# Fitting a minibinder to ribosomal protein uS17

The binder covers a patch of beta strands and loops on uS17, a protein of the bacterial small ribosomal subunit. Positively charged arginines are plentiful here, mixed with small valines and threonines. The binder is a helical protein of 87 residues.

Target sequence: MATERGNRKEYSGTVVRARTAKTVVVEIRAMVQHARYHKFVRTRRRLVAHDEKGACHTGDRVRIVESRPLSRTKRWRVVQVLAQAVGETGNQ

Starting binder: GEEAEEELERLLAFVRRDGASAEDLERALNVVISIQDDDEIGDFDKRRRISDEFDAIVDRMEDVLERSGDPDAFAALIEELIAVLRR

In silico complex, binder last:
Amino acid sequence: MATERGNRKEYSGTVVRARTAKTVVVEIRAMVQHARYHKFVRTRRRLVAHDEKGACHTGDRVRIVESRPLSRTKRWRVVQVLAQAVGETGNQ
Amino acid sequence: GEEAEEELERLLAFVRRDGASAEDLERALNVVISIQDDDEIGDFDKRRRISDEFDAIVDRMEDVLERSGDPDAFAALIEELIAVLRR
Repeated sequence: MATERGNRKEYSGTVVRARTAKTVVVEIRAMVQHARYHKFVRTRRRLVAHDEKGACHTGDRVRIVESRPLSRTKRWRVVQVLAQAVGETGNQ
Repeated sequence: GEEAEEELERLLAFVRRDGASAEDLERALNVVISIQDDDEIGDFDKRRRISDEFDAIVDRMEDVLERSGDPDAFAALIEELIAVLRR
């Protein structure tokens, strides 16, 4: 029974590694205002996520949600591919 | 912390074993990324500088994994991470 759908953190980001084994690394970008300069500073964060369907490819935009750890490293789960990387050829 | 350094030392030993594969390197890198994720927010003047250096080293580790899968190059990068934590 899936009773906790709205209580977990979720992010959108870009897959930066999707080699094998239903594991993907997703980079999210946050804008943090630098207190000293009143400018937004880009912050990268990499998150290790489980991709149950194995459908993610490097460059895809995905939505991930926080989950109970599936392994030592996987605290996130891919729930949706939002946009595929430009062209399956990727090397045009 | 000390737990992060101990985990990196363990990863270094793991990567240096005979027969370390590209899959082993990928698993080690996922652990490195998890360590960085745990340090996401907090007391950040020192940790932000460490995080920037970690990011740069992780970028190089991703390059090694993608291009060559060379365990020796990977191990050297883990040594760099440990050195960053010790400063």

All structures and binding outcomes here are computed, and none comes from an experiment. Each step mutates the baseline, meaning the best design so far.

## 1. V31Y

Binder Val31, on helix 2, rests against target Thr73. Replacing it with tyrosine is predicted to be harmless but brings no gain, so the baseline stays. The ring still touches only Thr73, suggesting that its extra bulk finds little use.

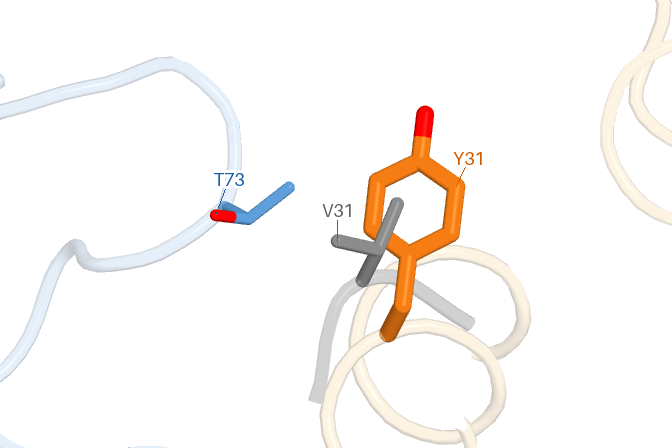
V31Y beside target Thr73, with the old side chain gray, the new one orange and target residues blue. In every panel, a dashed line is a polar contact in that particular model; only those that persist from model to model count as bonds in the text.

## 2. E7D

Binder Glu7, on helix 1, forms a salt bridge with target Arg72. Aspartate comes out level in the prediction and is not kept. The shorter acid still reaches Arg72, preserving the charge pair.

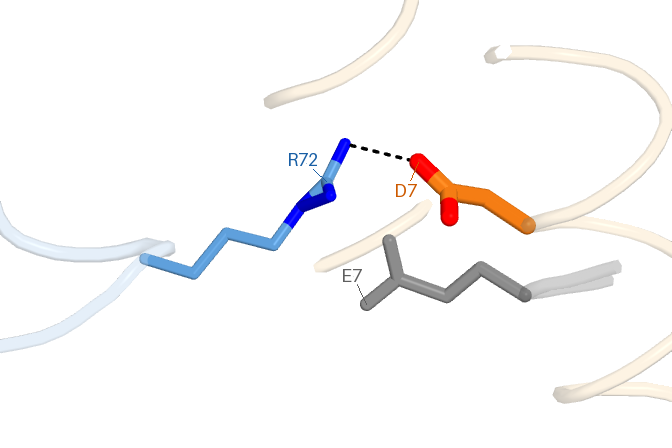
E7D with target Arg72.

## 3. I41W

Binder Ile41 lies in a loop, without lasting contact with the target. Tryptophan leaves predicted binding about the same, and the baseline stands. It finds no partner either, which probably explains the indifference.

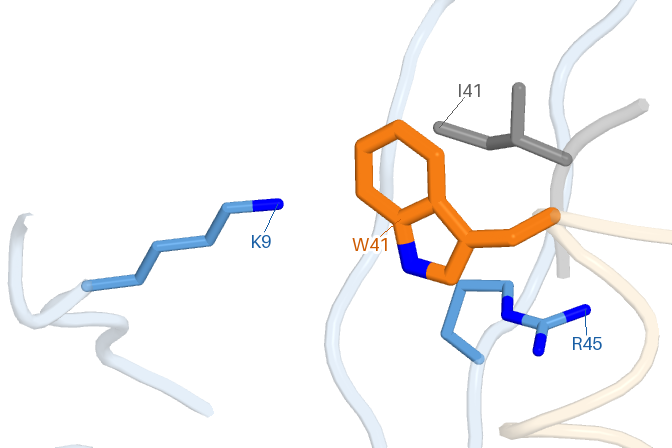
I41W with target Lys9 and Arg45.

## 4. E26Q, E40Q, V58G

On the binder, Glu26 of helix 2 pairs with target Arg17 and touches Arg19, loop residue Glu40 has no regular partner, and Val58 of helix 3 leans on target Arg46. The variant is predicted to bind far worse and is dropped. It cannot be placed reliably on the target. Lost negative charge or a helix loosened by glycine could each contribute.

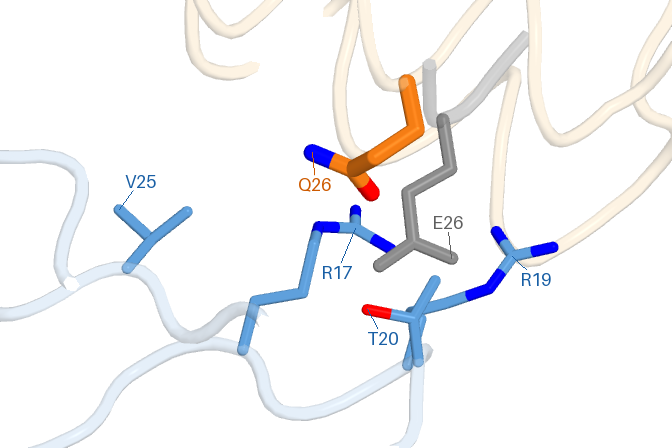
E26Q with target Arg17, Arg19, Thr20 and Val25.

## 5. E7W

Binder Glu7, the partner of target Arg72, now becomes tryptophan. The prediction is essentially unchanged, and Glu7 stays. Tryptophan makes no lasting target contact, so this salt bridge appears dispensable.

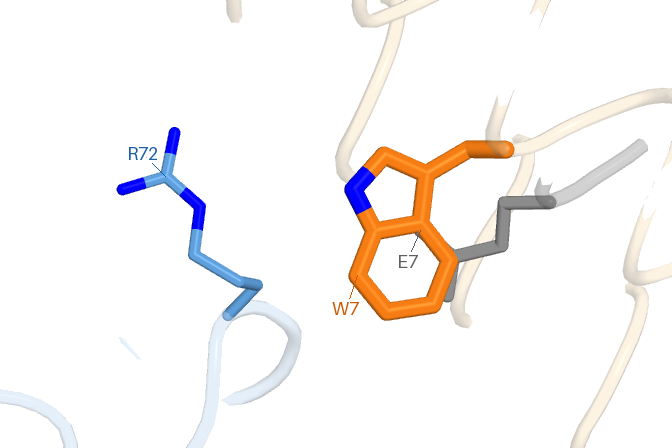
E7W with target Arg72.

## 6. V31L

Leucine replaces binder Val31, next to target Thr73. It comes out neither ahead nor behind in the prediction and is not adopted. Like valine and tyrosine, it touches Thr73, so this position seems tolerant of size.

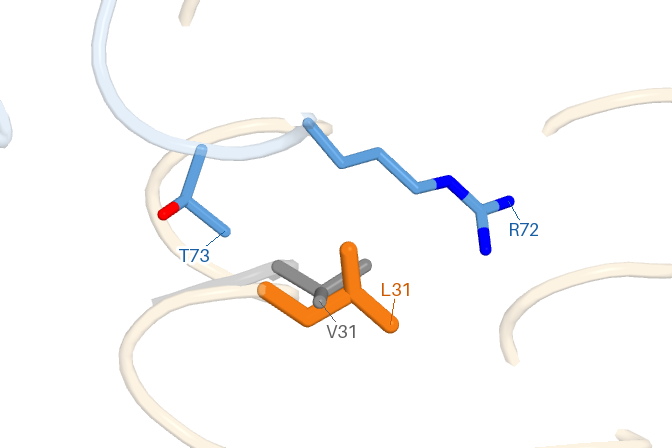
V31L with target Arg72 and Thr73.

## 7. D24G, N30D, I33V

All three sit on binder helix 2. Asp24 has no regular partner, Asn30 hydrogen-bonds to target Arg17 and touches Val48 and Thr73, and Ile33 nestles against target Val25, Arg46 and Val48. The combination is predicted to be very harmful and is discarded. No trustworthy complex emerges. Possible causes include a charge beside nonpolar valines, reduced packing at position 33 and a less stable helix.

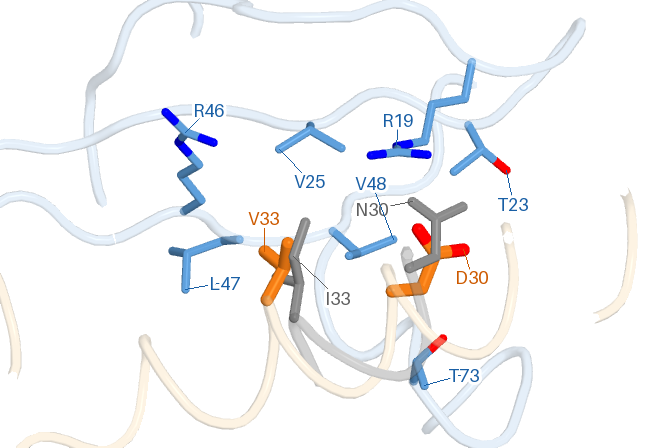
N30D and I33V with target residues including Val25, Arg46, Val48 and Thr73.

## 8. N30R

Binder Asn30, between target Arg17, Val48 and Thr73, now changes alone. Arginine falls far behind in the prediction, leaving the baseline in place. The binding geometry is uncertain, but a long, positive side chain plausibly suits neither the nonpolar patch nor the arginines around it.

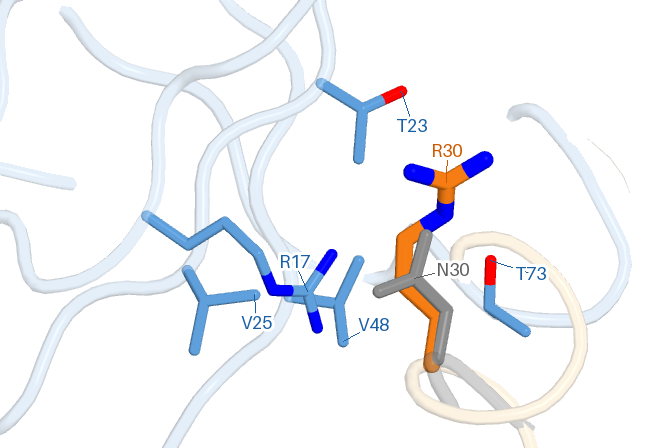
N30R laid onto the earlier design's pose, with target Arg17, Val25, Val48 and Thr73.

## 9. L29E, Q36W, L65Q

On binder helix 2, Leu29 grazes target Arg17 and Gln36 has no regular partner, while Leu65 of helix 3 touches target Arg19. Predicted binding is much worse, and the set is rejected. With no dependable model of the complex, contacts cannot explain why, though losing two leucines might disturb the binder's own packing.

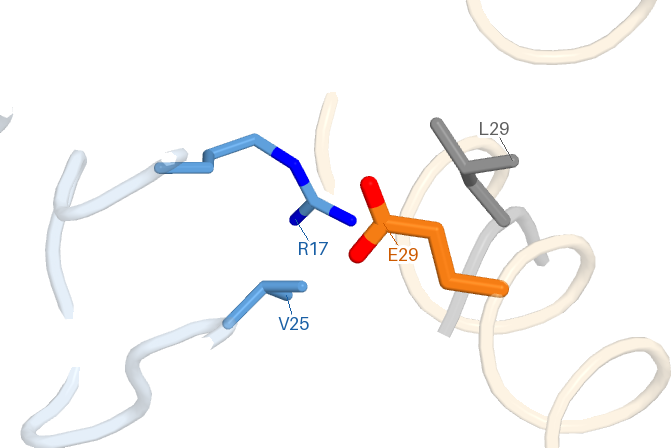
L29E laid onto the earlier design's pose, with target Arg17 and Val25.

## 10. E26I, D59W

Binder Glu26 forms a salt bridge with target Arg17, and binder Asp59, on helix 3, does so with target Arg44 and Arg46. The pair of mutations comes out far behind in the prediction and is dropped. No reliable placement is found. Trading two acids for hydrophobic groups probably spoils the charge match, though their separate costs are unknown.

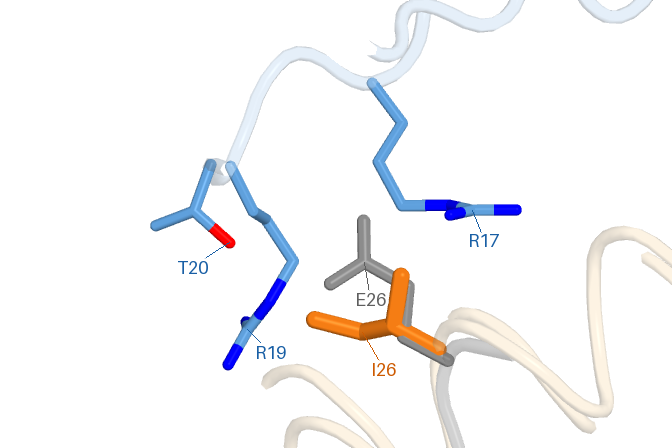
E26I laid onto the earlier design's pose, with target Arg17, Arg19 and Thr20.

## 11. N30Y, D37N

Binder Asn30 contacts target Arg17, Val48 and Thr73, while Asp37, farther along helix 2, only brushes target Arg46, Leu47 and Trp76. The variant is predicted to bind better and becomes the baseline.

Tyr30 lies across target Thr23, Val25, Val48 and Thr73 and hydrogen-bonds to Thr20. Asn37 bonds to the backbone of target Arg46, and binder Glu62 switches its salt bridge from target Arg17 to Arg46. An uncharged ring seems to suit this patch of small side chains, but either mutation could supply the gain.

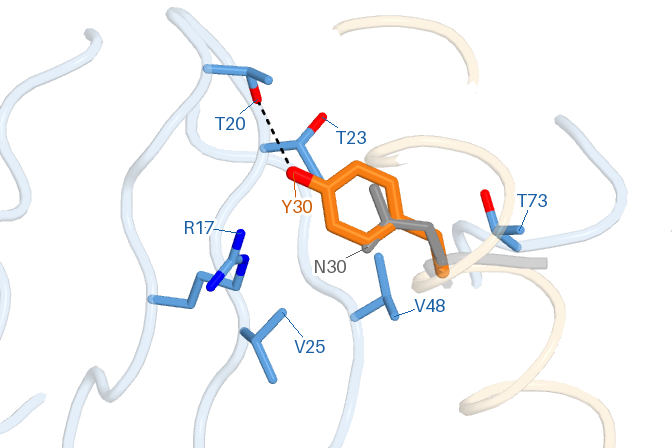
N30Y with target Thr20, Thr23, Val25, Val48 and Thr73.

## 12. S34N

Binder Ser34, on helix 2, touches target Thr73. Asparagine is predicted to be neutral and is not kept. It hydrogen-bonds to the backbone of target Arg72 and Thr73, while binder Glu7 loses its salt bridge. New hydrogen bonds may merely replace those made with water.

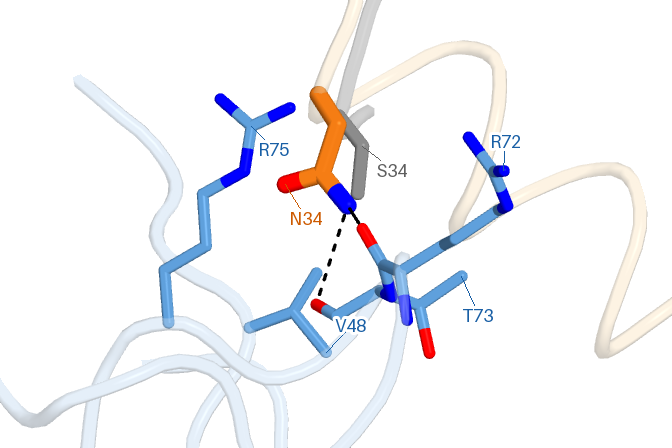
S34N with target Val48, Arg72, Thr73 and Arg75.

## 13. Y30F, N37D, D59N

Binder Tyr30 bonds to target Thr20, Asn37 to the backbone of target Arg46, and Asp59 pairs with target Arg44 and Arg46. Together the mutations are predicted to be harmful, so the baseline holds.

Phe30 keeps the packing but lacks the hydroxyl that reaches Thr20. Asp37 trades the backbone bond for a salt bridge with target Arg45 and contacts with Leu47 and Trp76. Asn59 offers only a hydrogen bond to target Arg46. The lost polar interactions probably outweigh the new ones, though no single loss is isolated.

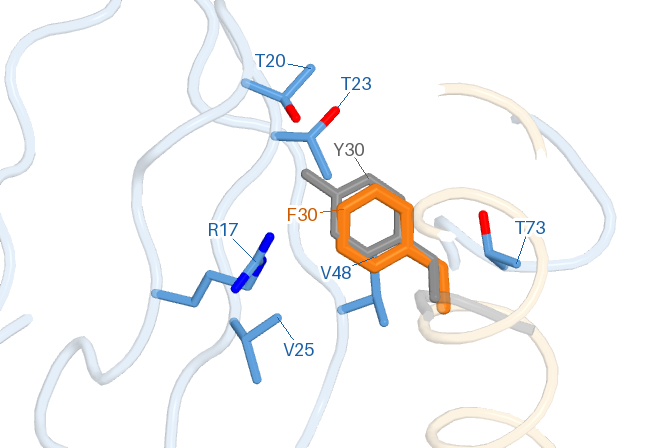
Y30F with target Thr20, Thr23, Val25, Val48 and Thr73.

## 14. R48S, L65E

On binder helix 3, Arg48 touches target Val41 and Leu65 now touches target Arg17. The variant ties with the baseline in the prediction and is set aside. Neither new residue holds a target contact, and the binder sits differently, making it hard to judge what the old contacts contribute.

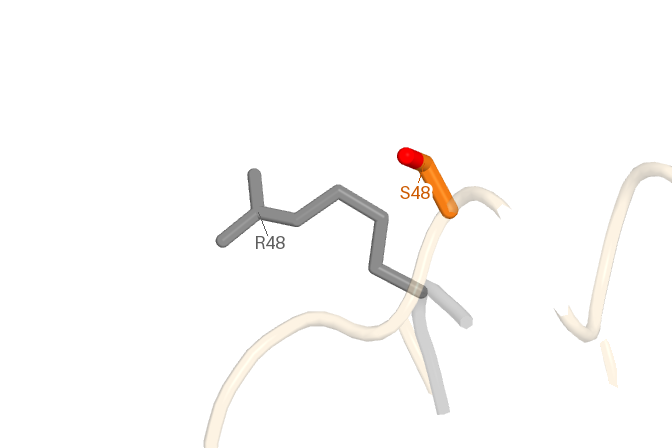
R48S with the old binder laid onto the new pose and no target residue near enough to draw.

## 15. S51Y

Binder Ser51, on helix 3, has no lasting target contact. Tyrosine is predicted to be helpful and joins the baseline. It hydrogen-bonds to the backbone of target Arg44, so the longer side chain probably spans a gap that serine cannot.

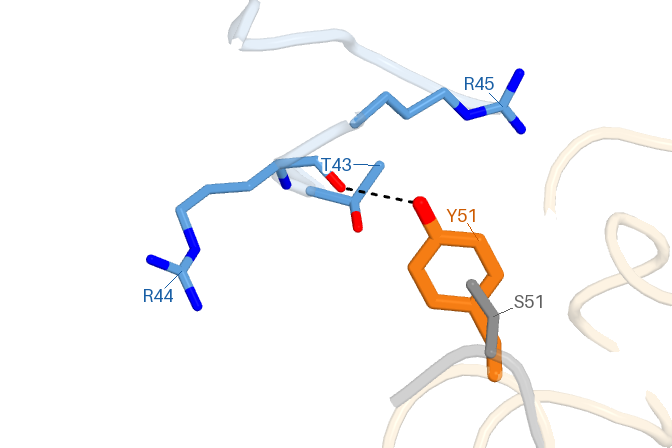
S51Y with target Thr43, Arg44 and Arg45.

## 16. I35Y, R48K, E66L

Binder Ile35 on helix 2, and Arg48 and Glu66 on helix 3, lightly brush target Arg72, Val41 and Arg19, respectively. This set is predicted to bind far worse and is discarded. Tyr35 and Lys48 hold no target contact, and Leu66 only skims Arg19. Such small contact changes do not explain the drop, although losing an acid near arginines may contribute.

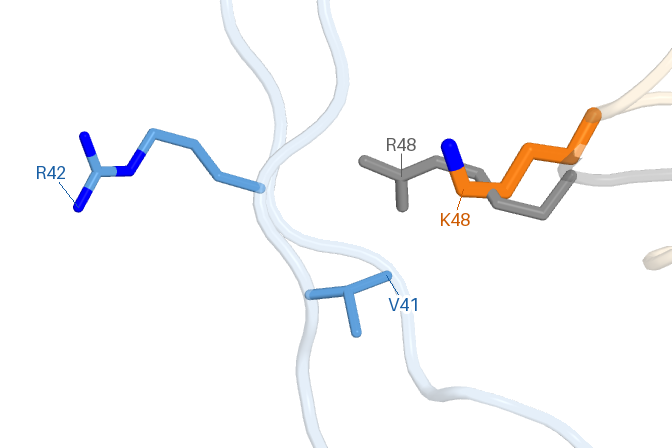
R48K with target Val41 and Arg42.

## 17. L29Y, D55N, V58Y

Binder Leu29 rests against target Arg17. On helix 3, Asp55 pairs with target Arg44 and Arg46, and Val58 touches that same Arg46. The combination comes out ahead in the prediction and becomes the baseline.

Tyr29 keeps the Arg17 contact and adds a hydrogen bond to target Arg46, against which Tyr58 also lies. Asn55 gives up the salt bridges but touches target Arg44 and bonds to its backbone. Aromatic rings often sit well against arginine, which may help here, but the three mutations are not tested separately.

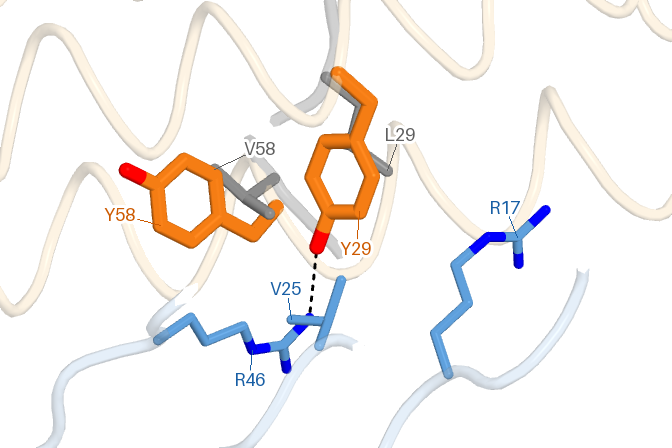
L29Y and V58Y with target Arg17, Val25 and Arg46.

## The final design and what the target wants

The best design comes from step 17 and is predicted to bind far better than the start, with a confidently modelled interface. It carries L29Y, N30Y, D37N, S51Y, D55N and V58Y.

Final binder: GEEAEEELERLLAFVRRDGASAEDLERAYYVVISIQNDDEIGDFDKRRRIYDEFNAIYDRMEDVLERSGDPDAFAALIEELIAVLRR

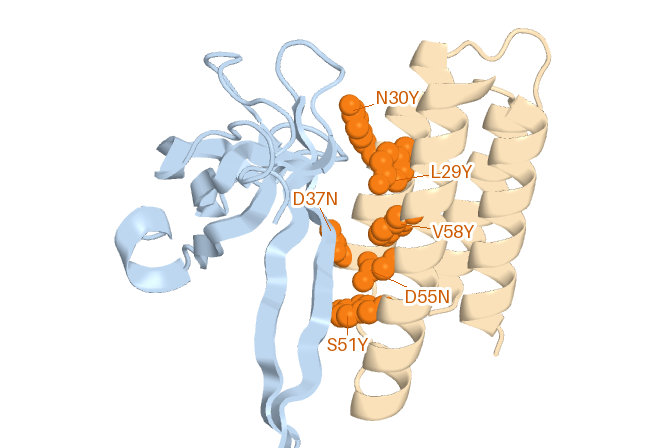
The final complex, with the target pale blue, the binder pale orange and side chains that differ from the start as orange spheres.

The predictions favor uncharged packing from binder helix 2, with Tyr30 and Ile33 covering target Val25 and Val48. Around this center, binder acids at 26, 59, 62 and 66 meet target Arg17, Arg19 and Arg46, and tyrosines at 29 and 58 lie against arginines. Binder Asn37 and Asn55 hydrogen-bond to the backbone of the target strand running through Arg44 to Arg46. Binder Tyr51, the only mutation predicted to help on its own, ends up against Thr43 and Arg45 of that strand.

Binder positions 7, 31, 34 and 41 tolerate the replacements tried, without benefit. The predictions argue against arginine at position 30. Less directly, because these changes come in groups, they also disfavor an acid at 30, glycines in the helices and removing the acids at 26, 59 or 66.